A binder on a protein surface must cover greasy side chains without stranding the charged ones beside them, since burying a charge costs it the water around it. How does a small helical protein strike that bargain? Our target is PilW, a type IV pilus biogenesis and stability protein from Pseudomonadota.

The target sequence: MKTAHLLAALGFAGLLLSGCTTNPSAPGSSGSLDLRPAAERPVVSENQARAKIHTDLGMAYVTAQRVGVALDEVRTALAYDQTYAPAHHLQALVFMALNDPASARGAFARADALAPGDPEINNSYGWFLCVQGEVDEGIRMLEQSARNPYYTTPTRPMTNAGLCRMGQGQLEAAETYFRRAMTLDANNIQAVLNLAAIAYRRNNPEAAHVYLNTVHQKSPPTAESLWLGVRVERARNDKETEASYGSQLKSRFPTSPEYQKLIEGKYE

Our starting binder, 77 residues long: MSKLEKLEKEIKKEIEEVKKEARKEPNPRKGIDIIYDYYSYVNKLDLSDPIEALLNEMIIELGEFLIELEEELEKKK

This is the structural model for those sequences.
Amino acid sequence: MKTAHLLAALGFAGLLLSGCTTNPSAPGSSGSLDLRPAAERPVVSENQARAKIHTDLGMAYVTAQRVGVALDEVRTALAYDQTYAPAHHLQALVFMALNDPASARGAFARADALAPGDPEINNSYGWFLCVQGEVDEGIRMLEQSARNPYYTTPTRPMTNAGLCRMGQGQLEAAETYFRRAMTLDANNIQAVLNLAAIAYRRNNPEAAHVYLNTVHQKSPPTAESLWLGVRVERARNDKETEASYGSQLKSRFPTSPEYQKLIEGKYE
Amino acid sequence: MSKLEKLEKEIKKEIEEVKKEARKEPNPRKGIDIIYDYYSYVNKLDLSDPIEALLNEMIIELGEFLIELEEELEKKK
């Protein structure tokens, strides 16, 4: 519903008529107290505008898992403006995807230095530190990201903080972060799914069942959510629902690692 | 035709119309601004799958067109 109506409403004259003479070189783009994401600030030069185009395109390529092409966009963006913080952020994400943590760390450090307090950079950098085992510093950055008043998706760093604690086996702390993520955005299905997973791991399949029902009411099932469903209903001794989840996993995701675990009987 | 297929076709039509408007501009800089504004708008949309994948495809197509327009402007210098 949102997409069809928004595109139809805006695909006509609104973009071309109002603000068509917008001033992309407007003053006040940055300062010591500017906590806006650097990518959302007005560009300050023609070279920075070009760096932004290539950075935004590179980010889209990373999302599309076309990492090699994204690396080319990083090089071009930095050739236009070596001080453009979002380009260094993109570079860090590219190096993470290439499994080059030493280069990723250098790029994150440069991005952070160029745009201190940037909530998007803090979110990505905090998650990276967590994966590298620097959990306390990672959590600190994730919380800083979520506290940024200009960040429109603080549910994301709270989800990452929960994942970080869950990776440590600190399920109670992880649950706290996922509940905060859910409070920040009731449609954060990933947070609810993780709450279901924690409930299952804490040997509370009844709570996991309730969380999973919420997930499947609001979102199409994934291989992950169906596989958790199989294990949860198995623990609840609900053979009919277990079989239903297993059948859906087979029919919808036959090549998934989750279905392979079902075939092999690996109910970990 | 599914609702998703209809939406995809409308999005592709909208992109082509915006590209045509940018090409009609006698000042190439204004043409770039038209595409940049639309690209920035699409980047701000917070939508879920499968619409998110379609929006990401739009970003790639518009970004590649922006690069094409910038390269054409550079050749005129």
């Amino acid at each position: 519903m949102k997409t069809a109506h928004l595109l139809a409403a805006l695909g006509f004259a609104g973009l071309l008529l109002s603000g068509c003479t917008t001033n992309p070189s407007a003053p006040g783009s940055s300062g010591s107290l500017d906590l806006r994401p650097a990518a959302e600030r007005p560009v300050v030069s023609e070279n920075q505008a070009r760096a932004k185009i290539h950075t935004d395109l590179g980010m889209a390529y990373v999302t599309a898992q076309r990492v090699g092409v994204a690396l080319d966009e990083v090089r071009t963006a930095l050739a236009y403006d070596q001080t453009y913080a979002p380009a260094h952020h993109l570079q860090a994400l590219v190096f993470m995807a290439l499994n080059d943590p030493a280069s990723a760390r250098g790029a994150f450090a440069r991005a952070d230095a160029l745009a201190p307090g940037d909530p998007e950079i803090n979110n990505s950098y905090g998650w990276f530190l967590c994966v590298q085992g620097e959990v306390d510093e990672g959590i600190r950055m994730l919380e800083q990201s979520a506290r940024n008043p200009y960040y429109t998706t603080p549910t994301r760093p709270m989800t990452n903080a929960g994942l970080c604690r869950m990776g440590q086996g600190q399920l109670e702390a992880a649950e706290t972060y996922f509940r905060r993520a859910m409070t920040l955005d009731a449609n954060n299905i990933q947070a609810v799914l993780n709450l279901a997973a924690i409930a299952y791991r804490r040997n509370n399949p009844e709570a996991a069942h309730v969380y999973l029902n919420t997930v499947h009411q609001k979102s199409p099932p994934t291989a992950e959510s169906l596989w958790l469903g199989v294990r949860v209903e198995r623990a609840r001794n609900d053979k009919e629902t277990e079989a239903s989840y297993g059948s859906q996993l087979k029919s919808r995701f036959p090549t998934s690692p989750e279905y392979q675990k079902l075939i092999e009987g690996k109910y970990e | 035709m599914s609702k998703l297929e209809k939406l995809e076709k409308e999005i592709k039509k909208e992109i082509e119309e915006v590209k045509k408007e940018a090409r009609k501009e006698p000042n190439p800089r204004k043409g770039i601004d038209i595409i940049y504004d639309y690209y920035s708008y699409v980047n701000k949309l917070d939508l879920s799958d499968p619409i998110e994948a379609l929006l990401n495809e739009m970003i790639i197509e518009l970004g590649e067109f922006l690069i094409e327009l910038e390269e054409e402007l550079e050749k005129k210098k």

Every structure and binding effect here is a model's prediction, and experiments might say otherwise. Each design is compared with the reference, the best binder so far, and the residues changed are always the binder's. We begin with a reference that the model cannot place reliably on the target, so none of its residues has a contact we can trust.

Problem. In which direction does I60→K + L66→N push predicted binding? Both replace hydrophobic residues of helix 3.

Solution. Downward. The placement stays uncertain. Losing nonpolar surface may be the cost, but we cannot divide it between the two changes.

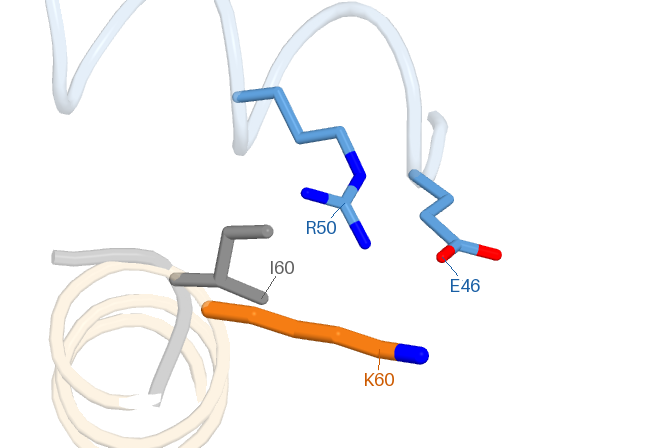
I60→K near target E46 and R50, with the old binder laid onto the new pose; in the close-ups, the old side chain is gray, the new one orange and the target blue. Each close-up shows one of several predicted models, with close polar atoms joined by dashes; the text goes by what most predictions agree on, which may be fewer bonds.

Problem. Is I60→H, on its own, bad news for binding?

Solution. Yes, the prediction worsens. No dependable contacts emerge, but this single change suggests that position 60 prefers isoleucine's branched hydrocarbon to a polar ring.

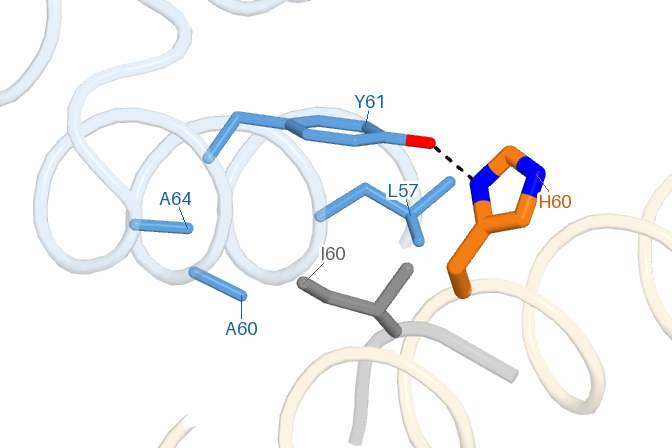
I60→H with target L57, A60, Y61 and A64.

Problem. Rank N56→D, also in helix 3, against the reference: which should bind more strongly?

Solution. The reference, says the model, which cannot settle the variant either. Aspartate keeps asparagine's shape but trades a hydrogen-bond donor for a negative charge, and either difference could matter.

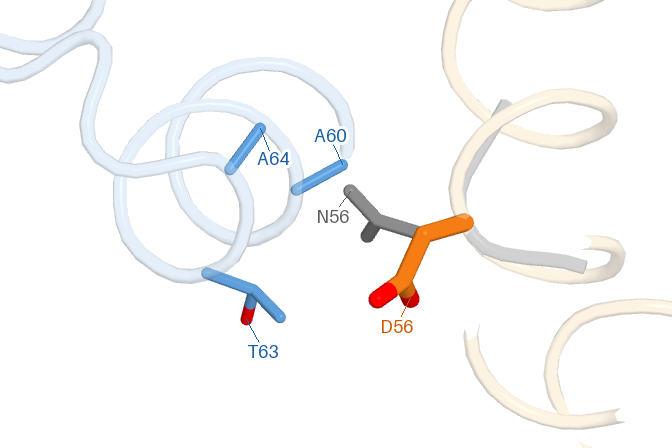
N56→D with target A60, T63 and A64.

Problem. Which way does N56→W + I60→W move binding, with two large rings a helical turn apart?

Solution. Downward, in the prediction. No convincing pose appears. The rings offer plenty of nonpolar surface, but may be too bulky to fit.

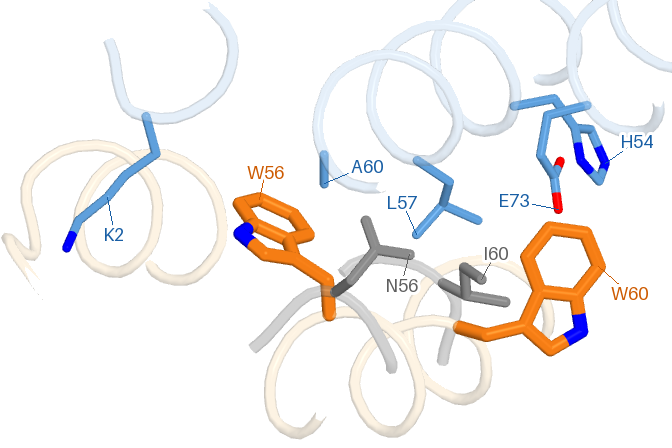
N56→W + I60→W with target H54, L57 and A60, the old binder laid onto the new pose.

Problem. Is E14→Q + N56→D bad news? It removes a negative charge from helix 1 and adds one to helix 3.

Solution. Yes, predicted binding falls, and the placement remains doubtful. N56→D was already unfavorable alone, so we learn little about glutamine at 14.

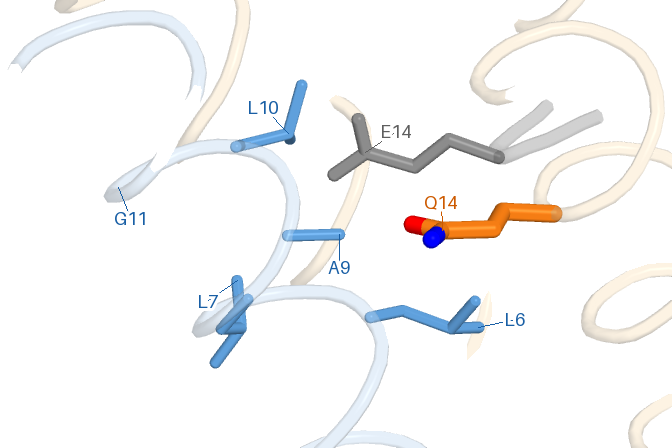
E14→Q with target L6, L7 and L10.

Problem. Which should bind better, the reference or Y38→E + L66→Q, which makes helices 2 and 3 more polar?

Solution. Neither; they look about equivalent to the model. With both poorly placed, this tie says little about what those positions could do in a settled interface.

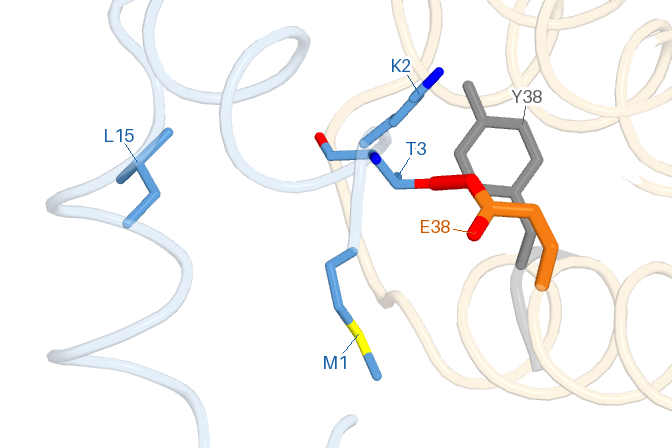
Y38→E with target M1, K2, T3 and L15.

Problem. Where does I51→F + N56→E, an aromatic ring and an acid in helix 3, send binding?

Solution. Downward, by prediction. There are no reliable contacts to consult. An acid at 56 again accompanies a loss, though phenylalanine may share the blame.

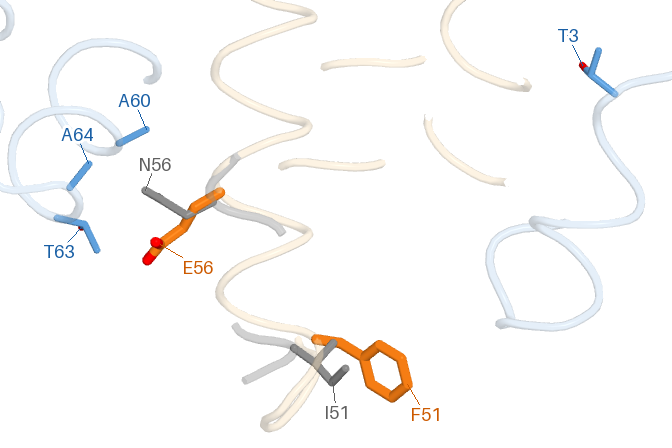
I51→F + N56→E with target T3, A60, T63 and A64.

Problem. Is it bad news to shrink a helix 2 tyrosine and bring back lysine at 60, with Y36→T + I60→K?

Solution. Yes, the computed binding weakens, with no clear pose. Both designs carrying K60 fall behind, although neither tests it alone.

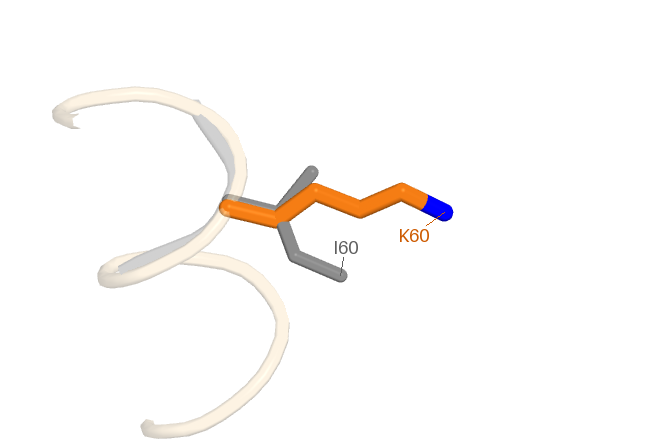
I60→K, with the old binder laid onto the new pose and no target residue near enough to draw.

Problem. Rank E17→L + L45→I against the reference. The first change is in helix 1, the second in a loop.

Solution. They come out about level in the prediction. The new I45 rests against target L7, while L17 finds no lasting partner. A hydrophobic contact can evidently appear without an overall gain, and we keep neither change.

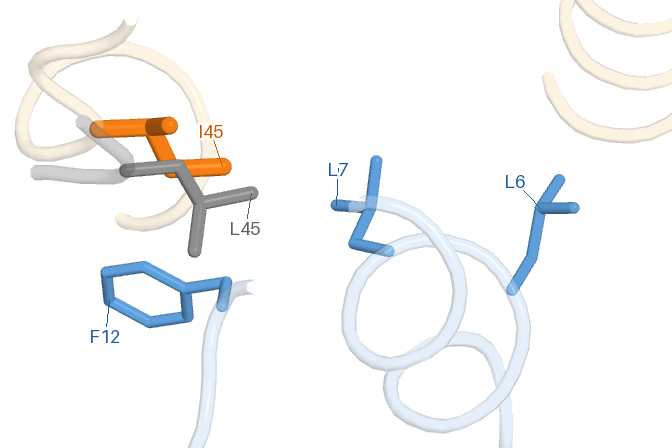
L45→I with target L6, L7 and F12.

Problem. In which direction does I60→F + E64→M, both nonpolar replacements in helix 3, push binding?

Solution. Downward, the model says, and it finds no secure placement. Adding grease is apparently not enough; shape may count too.

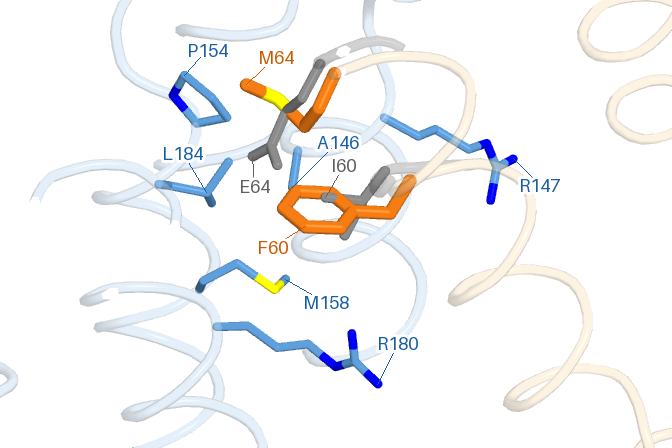
I60→F + E64→M near target P154, M158 and L184, with the old binder laid onto the new pose.

Problem. Is I11→A + E17→D + I60→M bad news? It shortens two helix 1 side chains and puts a flexible one at 60.

Solution. Yes, binding is expected to weaken. Without a firm pose we cannot separate the three changes, but no replacement for I60 has yet appeared in an improved design.

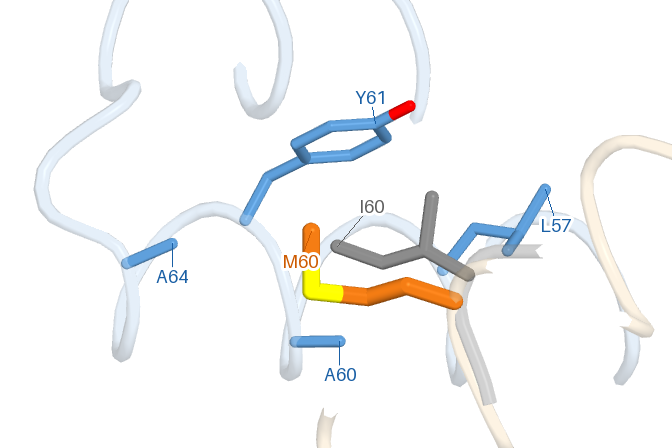
I60→M with target L57, A60, Y61 and A64.

Problem. Which binds more strongly in the model, the reference or Y36→D + E71→K, with new charges on helices 2 and 3?

Solution. The reference. The variant's placement is unresolved. Both designs that put a small polar residue at 36 lose ground, perhaps for want of the ring, but each carries another change.

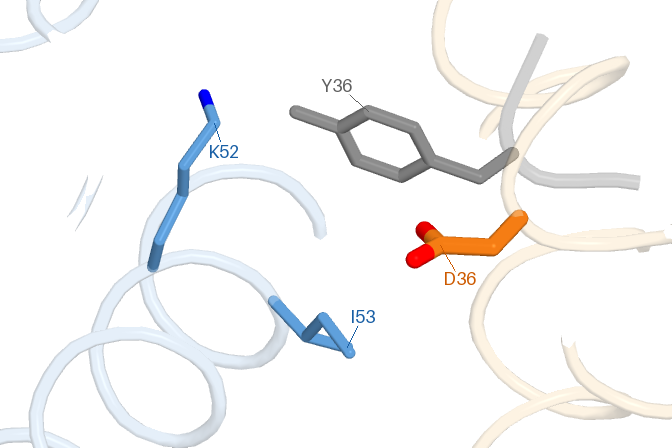
Y36→D with target K52 and I53.

Problem. Which way does binding move with E64→L alone, a hydrocarbon in place of an acid?

Solution. Downward, as predicted here. No trustworthy contacts explain it, but simply removing the negative charge at 64 is clearly not sufficient.

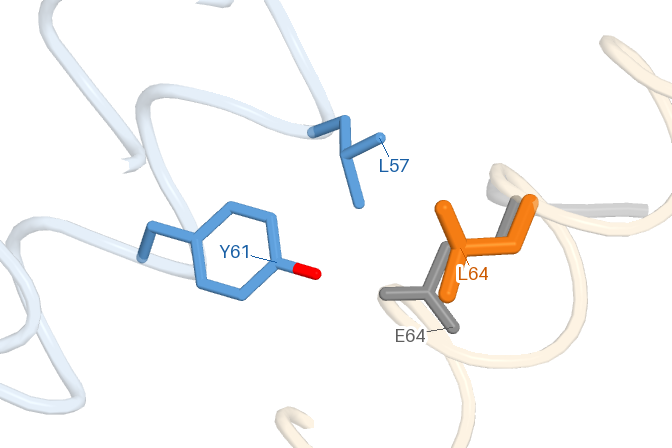
E64→L with target L57 and Y61.

Problem. Is a double charge reversal, R29→D + E74→K on helices 2 and 3, bad news?

Solution. Yes, the prediction is worse, and the pose stays uncertain. The net charge is unchanged, so where the charges sit may be what matters.

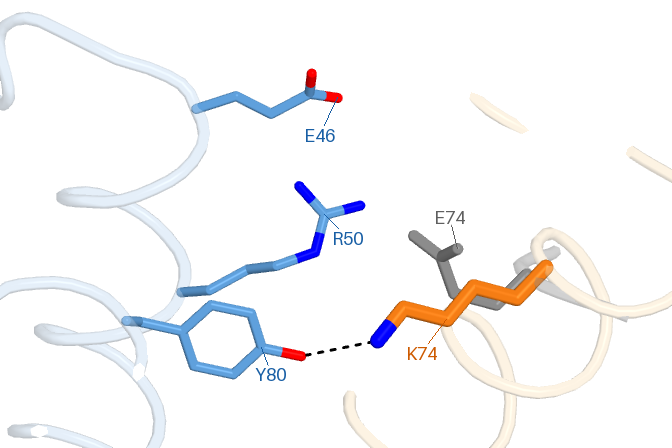
E74→K with target E46, R50 and Y80.

Problem. Rank Y36→W + G63→L + E64→K against the reference. It enlarges a ring, gives a glycine position a side chain and reverses a charge, all at residues without established partners.

Solution. The variant is predicted to be far stronger, and becomes the reference with all three changes. The binder now has a defined seat: W36 lies against target K52 and I53, L63 against target D56 and L57, and K64 against target L57.

Why might this work? Tryptophan offers a broad face to isoleucine and to the hydrocarbon stem of lysine. Leucine supplies packing surface that glycine lacks, and favors a helix. K64 can lend its own stem while keeping its tip in water, which leucine or methionine there could not do with a charge. These are inferences, and the credit belongs to the trio.

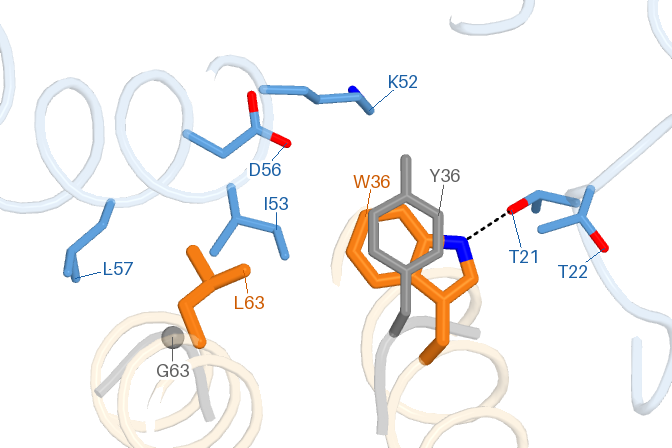
Y36→W and G63→L with target K52, I53, D56 and L57.

Problem. In which direction does P50→N push binding? This helix 3 proline makes no persistent contact with the target.

Solution. Upward, in the prediction, and we carry N50 into the reference. It has no persistent contact either. Elsewhere, binder Y39 now packs against target D56, while binder E57 loses its salt bridge to target R66. Replacing a rigid proline may let the helices settle differently, but the contacts give no direct explanation.

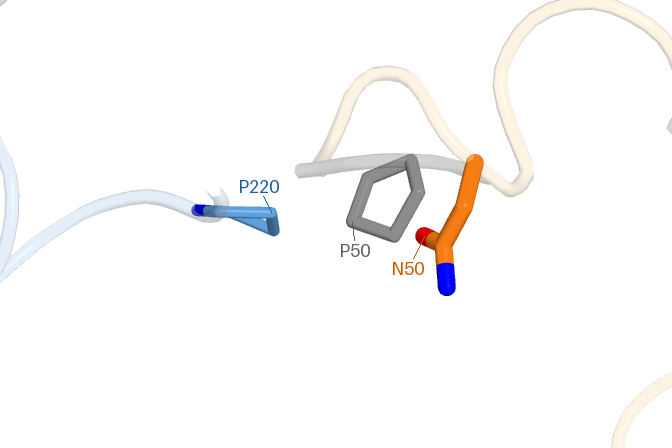
P50→N with target P220.

Problem. Is I51→A + I67→V bad news? In the reference, I51 has no regular target partner, while I67 leans on target I53 and H54.

Solution. No, it is good news: predicted binding improves, and both changes are kept. A51 remains out of steady contact, and V67 touches only H54. Binder E70 now packs against target I53, and binder R29 comes near target R50, a potentially repulsive pairing. The smaller valine may let helix 3 sit more comfortably, though we cannot separate its effect from alanine's.

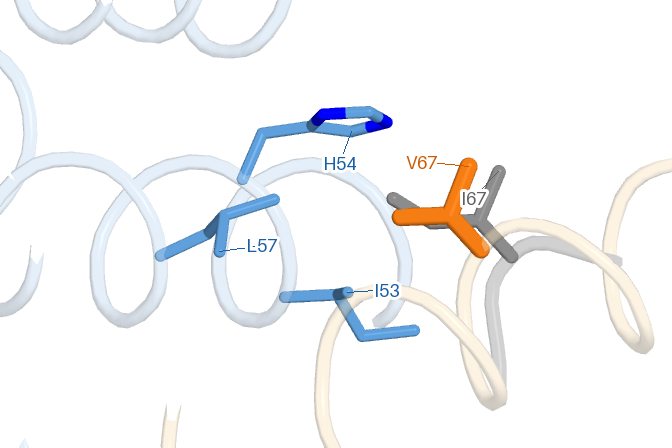
I67→V with target I53, H54 and L57.

This is the best design overall, carrying Y36→W + P50→N + I51→A + G63→L + E64→K + I67→V. It has a confidently modelled interface and far better predicted binding than the start.

Its sequence: MSKLEKLEKEIKKEIEEVKKEARKEPNPRKGIDIIWDYYSYVNKLDLSDNAEALLNEMIIELLKFLVELEEELEKKK

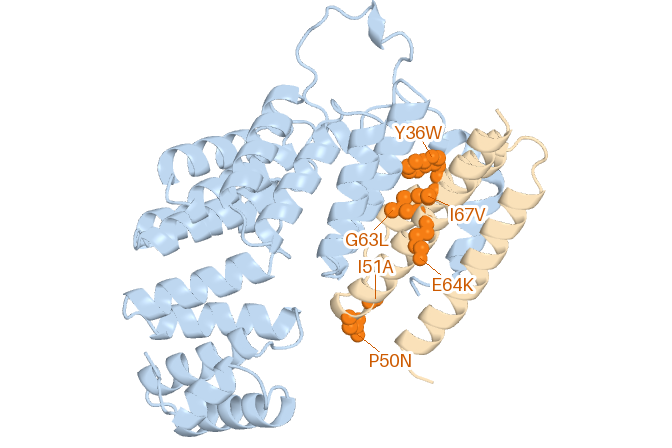
The whole final complex, with the target pale blue, the binder pale orange and the side chains that differ from the start as orange spheres.

So what does this target want? The predictions favor nonpolar cover for its helical stretch around I53 and L57. That means a broad aromatic at binder 36, leucine at 63, and a long, charged-tipped lysine at 64, a combination supported as a set. Binder L66 also covers target I53, and a compact valine at 67 meets target H54. Isoleucine at 60 packs against target L57, A60 and Y61, and every design replacing it fares worse.

Around this core, the predictions favor matched polar partners. Binder N56 hydrogen-bonds to the backbone of target A60, which may explain why designs with an acid or tryptophan there fall behind. Binder Y39 hydrogen-bonds to target D56. Binder R29 forms a salt bridge with target E46, and binder E70 and E74 do so with target R50. Near the target's N-terminus, binder L7, E14 and Y38 meet target T3, L6, L7 and L10, although no single change tests their worth. Away from steady contact, the model prefers asparagine to proline at 50.

What should we avoid? The predictions argue against replacing I60 or N56, putting leucine alone at 64, and reversing the charges at 29 and 74 together; more tentatively, they argue against small polar residues at 36. Those lessons come from poorly placed designs, so the final contacts make them plausible without proving their cause.